# Fitting a helical minibinder to Pyrfu_0569

A lone tyrosine is the only aromatic residue in this site on Pyrfu_0569, a UPF0235 protein from Pyrolobus fumarii. It sits on a strand, with helices forming the site's other side.

The target sequence: MSMEEKIRSILEKHVYDGPGYVDIIVYVKPEQRESKLVLEGDDLVFHTVEPDVAGRPNADLVRYLAQLLNIPTSRVEVVYGTRDTTKRVRIYEVDRDTVIEALVKVLASSEESS

The starting 92-residue binder: MEEKLEKLFDKEYEKAKALIDEAKEEGYIDIEKLDGIYQSAQASAVLFREEVEDPEDVKDTLDELEERAKKYDGEVSEILVTVVRFFKKAMQ

Folding the sequences together gives this model.
């Protein structure tokens, strides 16, 4: 199984369709050296340079995903989650395949660099 | 600037209204959804601060939005006041 096929298999548990949106399940780690998406085992993890202070990690996550998909930040929001738990991020007006392909590309790049 | 903040407020109103309408039907407030509204609003406040060159340019608008939020009924008002105060705090 190729690296991309393995990534797609993992993402099946983290990316969900809804009416007019796509949800991503992601765990957020603050105070990291670099803001990036990685796979840690079967978990989709966003490392953020931001401290764990009042909306800053979530703002960085929203910004990162909006840039990845080339959409305005107004189309990305955190809909569930706490400081220490997995976040549910909702992205409006995008289809699942577009999100999956963008995630595969960035995660494949991260895996090859590590 | 003011138009963008008005749109953000309207979006938060829709979320607060939907939550409270569901709560009236079900007999309790879904705390996870309420937390989600607050976490999303805090992130939006951070992102909005990054777009503002001078916080004084939005002070009057934020004061007006807080007064507007206070005029809604019950829990919708409480949620909206809290949300506007996240934005005001981000401007400090």

All structures and outcomes here come from a computational model and remain unverified by experiment. Each candidate mutates the working design, the best binder so far, and is compared with it. Most mutations fall on the binder's second helix.

## The helical face and its charged neighbors

Problem: Does predicted binding go down after V46->E?

Solution: Yes, it does. Valine lies against target G55, R56 and A59, while glutamate loses A59. That small nonpolar patch may suit valine better.

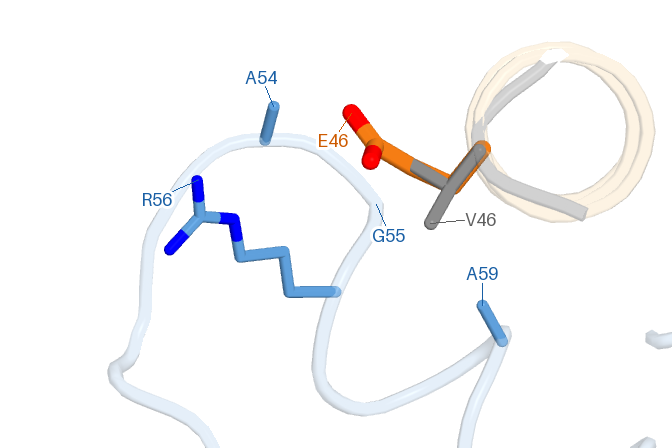
V46->E beside target G55, R56 and A59, with the old side chain gray, the new one orange and the target blue. Dashes in these pictures mark polar contacts in a single prediction; the description keeps to bonds found in a majority of the models.

Problem: Is modelled binding worse or better with A43->G?

Solution: Worse. Alanine rests on target N58 and A59, which glycine only grazes. Removing the methyl probably leaves a gap and makes the helix more flexible.

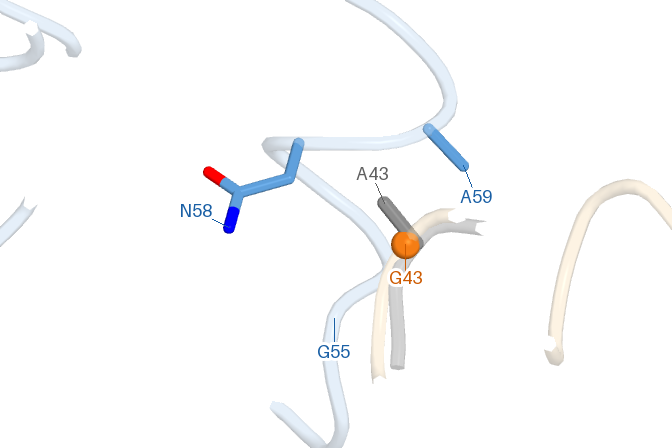
A43->G near target G55, N58 and A59.

Problem: Is K15->N, on the first helix, likely to harm binding?

Solution: Yes, harm is predicted. Lysine forms a salt bridge with target E77, whereas the shorter, neutral asparagine hardly reaches it.

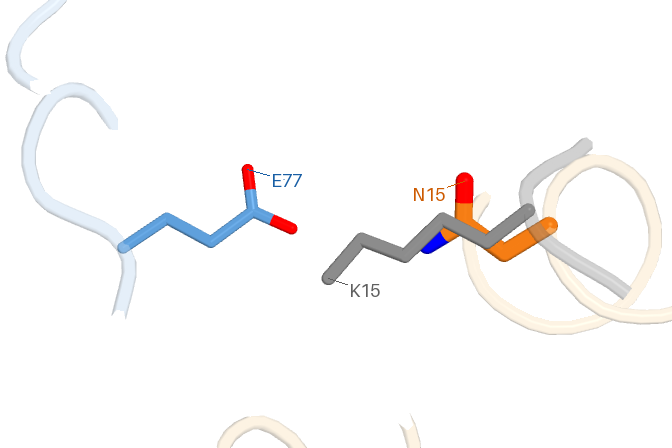
K15->N near target E77.

Problem: Does the A43->R candidate hold the target more tightly?

Solution: Seemingly not; its predicted grip loosens drastically, and no reliable complex emerges. Arginine probably cannot fit where alanine meets target N58 and A59.

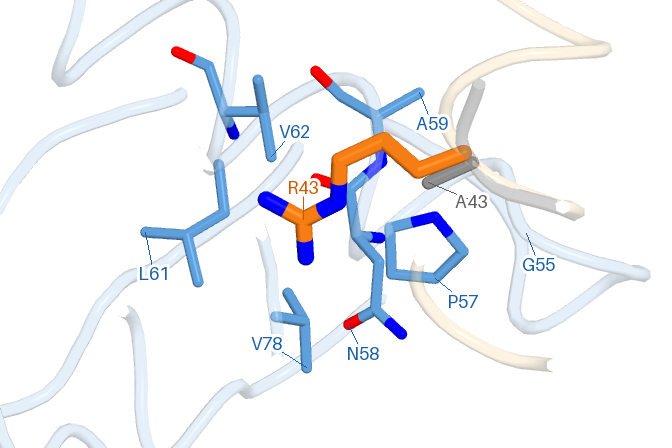
A43->R, overlaid on the earlier pose, near target N58, A59 and V62.

## Along the strand

Problem: Should we expect Q39->D to boost binding?

Solution: No, expect little change. Glutamine hydrogen-bonds to target N58, K87 and the G81 backbone. Aspartate trades these for a K87 salt bridge and packing on V78, apparently an even exchange. The starting binder remains the working design.

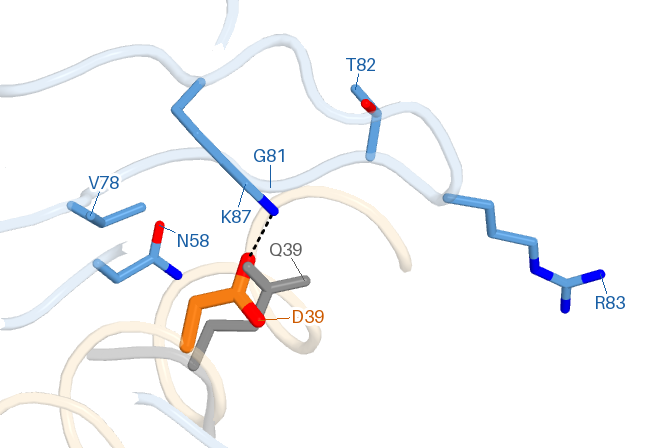
Q39->D among target N58, V78, G81 and K87.

Problem: Do E32->M, G36->E and Q39->R together disrupt association?

Solution: Yes, severely in the model, which finds no convincing pose. Binder G36 lies close to target V78, V79 and Y80, so glutamate may crowd the strand, while arginine may repel target K87. Neither cause is isolated.

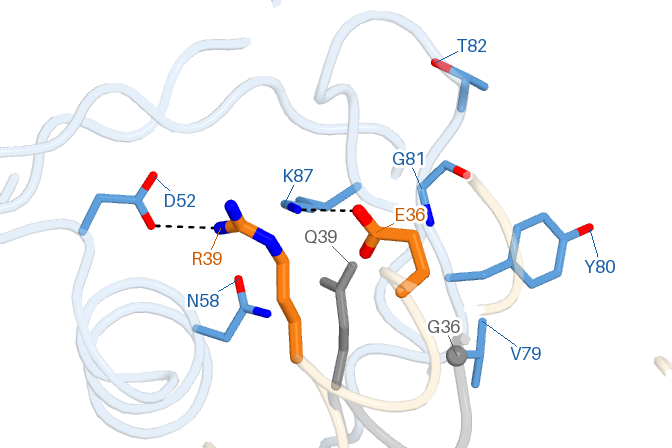
Q39->R and G36->E near target N58, Y80 and K87.

Problem: After E32->G, does predicted binding fall?

Solution: No, it rises, and this becomes the working design. Glutamate merely brushes target Y80, but glycine makes a backbone-to-backbone hydrogen bond with target G81. Binder D30 also gains a hydrogen bond and packing with Y80. Removing the side chain plausibly permits a closer approach.

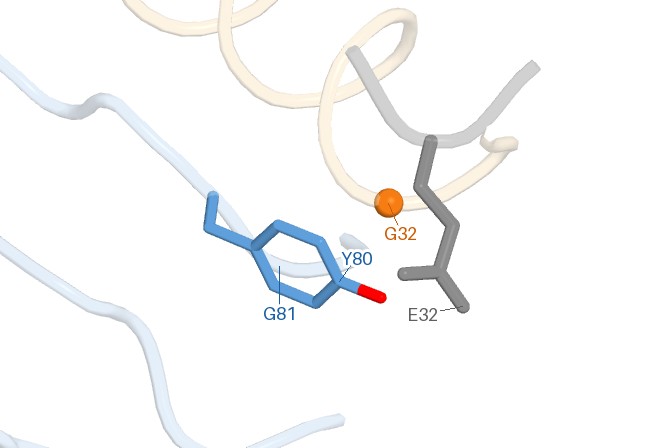
E32->G beside target Y80 and G81.

## Across the second helix

Problem: Is modelled binding worse or better with K33->E, Q42->N and L47->F?

Solution: Far worse. Position 33 still touches target Y80, asparagine adds target G55 to A54, and phenylalanine extends beyond target A59 and V62 to R63 and T73. Binder K11 loses its salt bridge to target E77, but the contacts do not explain so large a decline.

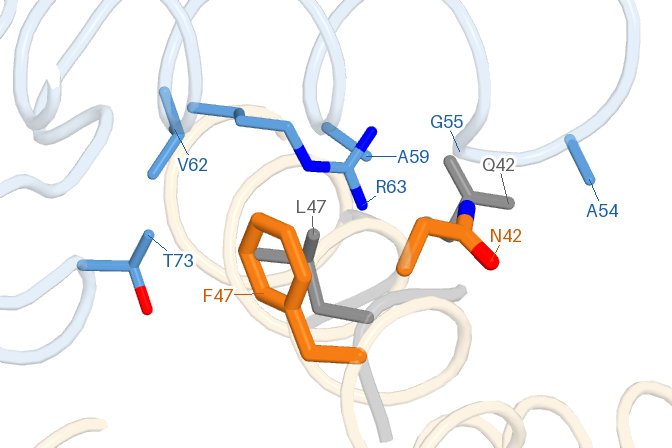
L47->F and Q42->N near target A54, G55, V62 and T73.

Problem: Are G32->S, D35->S and L47->I likely to be harmful?

Solution: Yes, likely harmful. Isoleucine keeps leucine's partners, but position 35 leaves target T82, positions 32 and 39 lose their bonds to target G81, and binder D30 releases Y80. The damage seems to center on the strand, though no single mutation can be blamed.

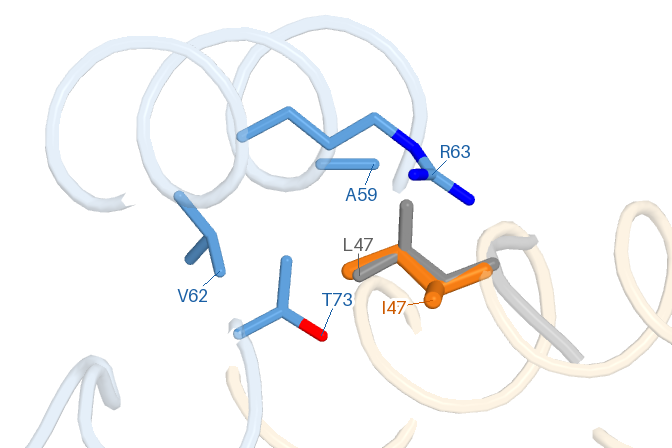
L47->I near target A59 and V62.

Problem: With G32 now present, does Q39->D tighten the hold?

Solution: Seemingly not; the predicted grip loosens. Aspartate again swaps glutamine's hydrogen bonds for target K87's charge and contact with V78. This time binder D30 also stops packing on target Y80, which may tip the balance.

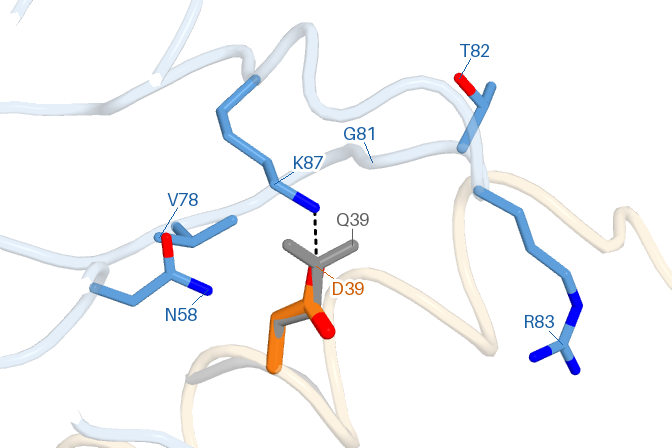
Q39->D near target N58, V78, G81 and K87.

Problem: Should we expect a boost from Q42->G?

Solution: No, expect a decline. Glutamine leans on target A54, while glycine scarcely meets A54 or G55. The lost packing may matter in this setting.

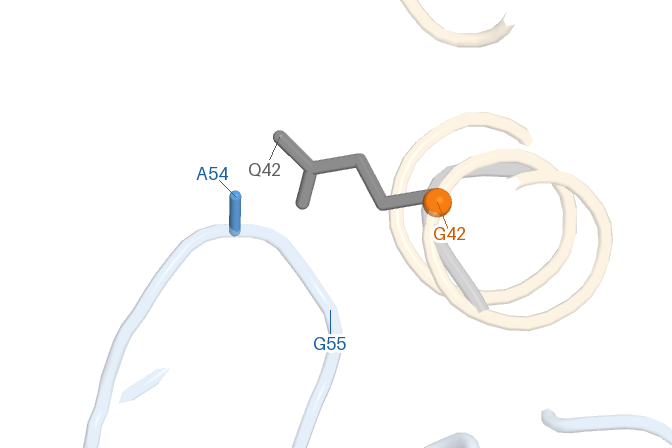
Q42->G near target A54 and G55.

Problem: Do A43->S and L47->M disrupt association?

Solution: Yes, the model predicts heavy disruption. Serine keeps target N58 and A59, while methionine keeps V62 but leaves A59 for R63 and T73. A hydroxyl in a tight space or the shifted packing could be responsible.

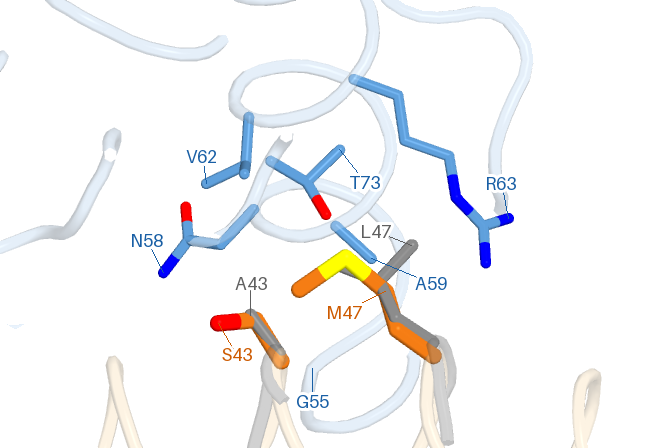
L47->M and A43->S near target N58, A59, V62 and R63.

## The central groove and the periphery

Problem: Does predicted binding drop with Q39->D and S40->M?

Solution: No, it climbs, and both enter the working design. Aspartate pairs with target K87 in place of glutamine's hydrogen bonds. Serine touches only target V78, whereas methionine spans V62, E77 and V78, bridging helix and strand. Since Q39->D alone hurts this same design, methionine probably drives the gain, despite binder K11 losing its salt bridge.

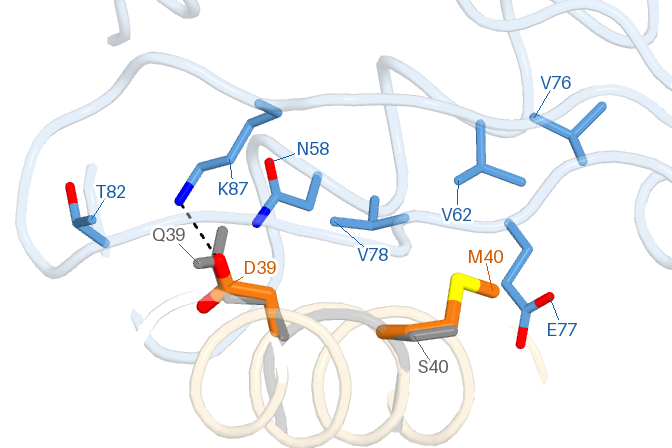
Q39->D and S40->M among target V62, E77, V78 and K87.

Problem: Is modelled binding worse or better with D73->E?

Solution: Neither, so the working design stands. This binder loop position has no lasting target contact with either acid.

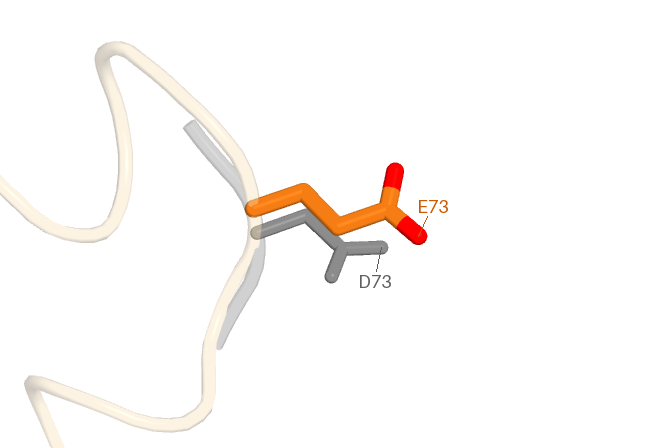
D73->E, with no target residue near enough to draw.

Problem: Are K15->Y, K33->V and M40->W likely to harm binding?

Solution: Yes, likely very harmful, and the model cannot place the binder reliably. Tyrosine cannot supply the salt bridge to target E77, valine has less reach toward Y80, and tryptophan may overfill the groove. Their separate effects are unknown.

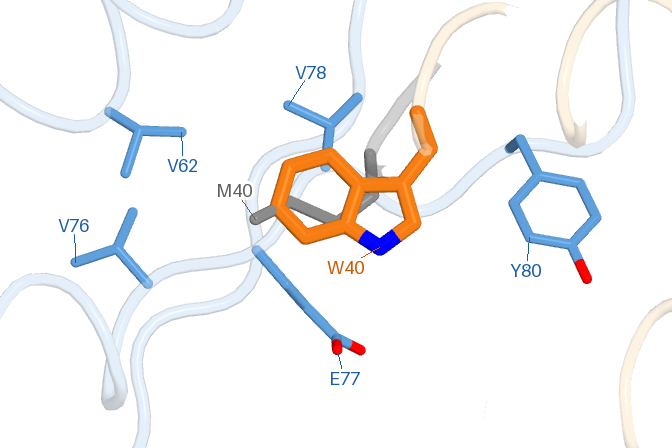
M40->W near target V62, E77, V78 and Y80.

Problem: Does the candidate with K33->R and V46->E hold on more tightly?

Solution: Seemingly not; its predicted grip stays similar, and neither mutation is kept. Arginine preserves contact with target Y80. Glutamate now retains target G55, R56 and A59, suggesting that its earlier cost depends on context, unless arginine offsets it.

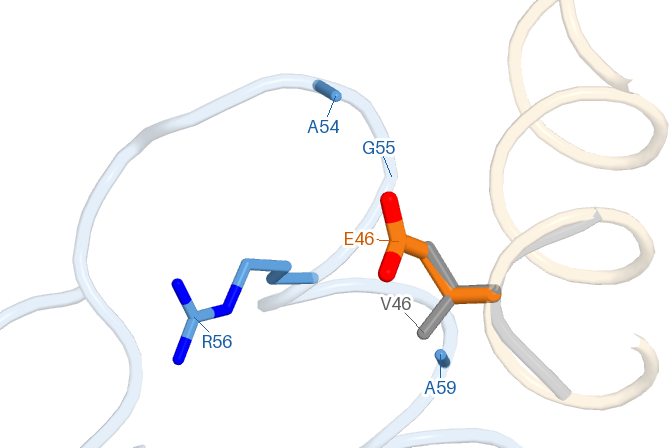
V46->E near target G55, R56 and A59.

Problem: Should we expect M40->V to boost binding?

Solution: No, expect a steep decline, with no trustworthy pose. Valine is short, branched and less comfortable in a helix, and probably cannot span target V62, E77 and V78 as methionine does.

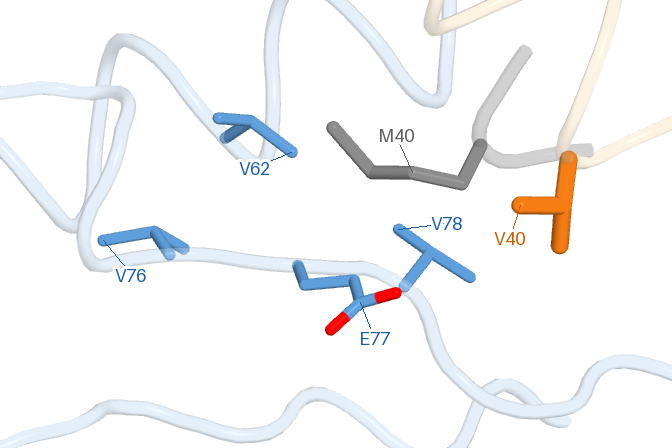
M40->V near target V62, E77 and V78.

## Around the target's tyrosine

Problem: Do I31->R and G32->M disrupt association?

Solution: Yes, a weaker association is predicted. Position 31 stays off the target, and methionine keeps the backbone bond to target G81, so that bond does not require glycine. However, binder D30 loses its hold on target Y80, as in the candidate with S32. Glycine may help by leaving room for that contact.

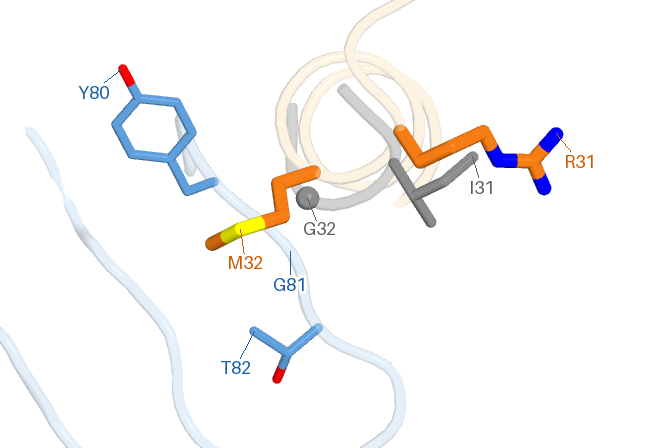
G32->M and I31->R near target Y80, G81 and T82.

Problem: After E26->K, D35->N and Q42->G, is predicted binding lower?

Solution: No, it is higher, and all three are kept. Position 26 stays away from the target, and glycine gives up target A54. Aspartate only skims target G81, T82 and R83, but asparagine packs on G81 and hydrogen-bonds to its backbone. Binder D39 adds packing on target V78 and K87, while D30 loses packing on Y80. Asparagine's amide can donate a hydrogen bond, making it a plausible but unproven source of the gain.

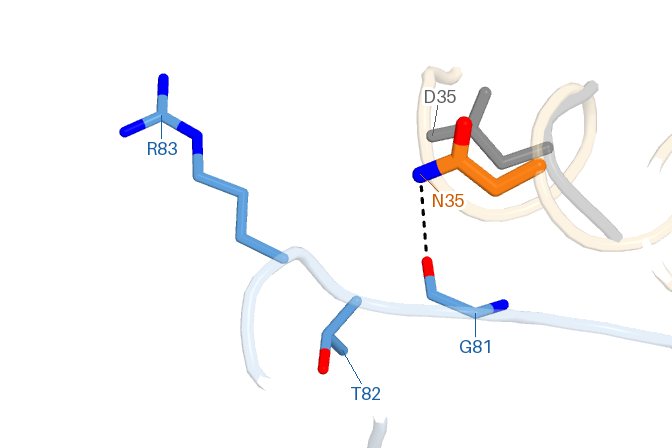
D35->N beside target G81, T82 and R83.

## The whole interface

That candidate is the best overall, carrying E26->K, E32->G, D35->N, Q39->D, S40->M and Q42->G. It has a confidently modelled interface and is predicted to bind far better than the start.

The final sequence: MEEKLEKLFDKEYEKAKALIDEAKEKGYIDIGKLNGIYDMAGASAVLFREEVEDPEDVKDTLDELEERAKKYDGEVSEILVTVVRFFKKAMQ

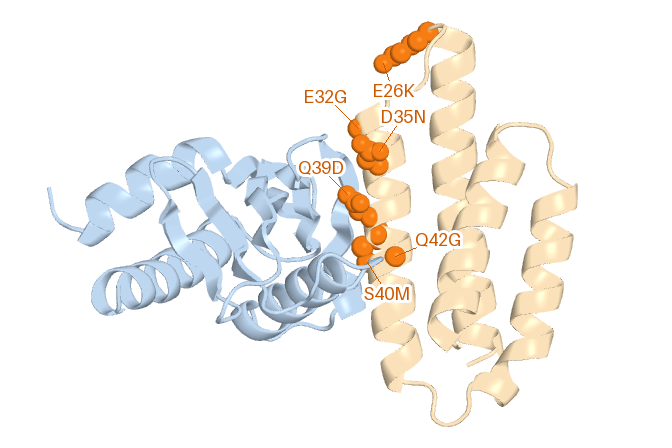
The final complex, with the target pale blue, the binder pale orange and side chains that differ from the start as orange spheres.

The predictions favor a long, flexible, nonpolar side chain at binder position 40, with methionine reaching target V62, E77 and V78. Beside it, they favor alanine at 43, with V46 and L47 covering the target helix around A59.

Along the strand, they favor glycine at 32 and an asparagine donor at 35, both bonding to target G81, while binder D30 and K33 engage Y80. Complementary charges complete the modelled interface: binder K15 with target E77, E50 with R63, and D39 with K87, though D39 appears in an improved design only alongside M40.

They argue against valine at 40, glycine or arginine at 43, and losing the lysine at 15. Tryptophan at 40, large residues at 36 and replacements for L47 are also suspect, but appear only in combinations.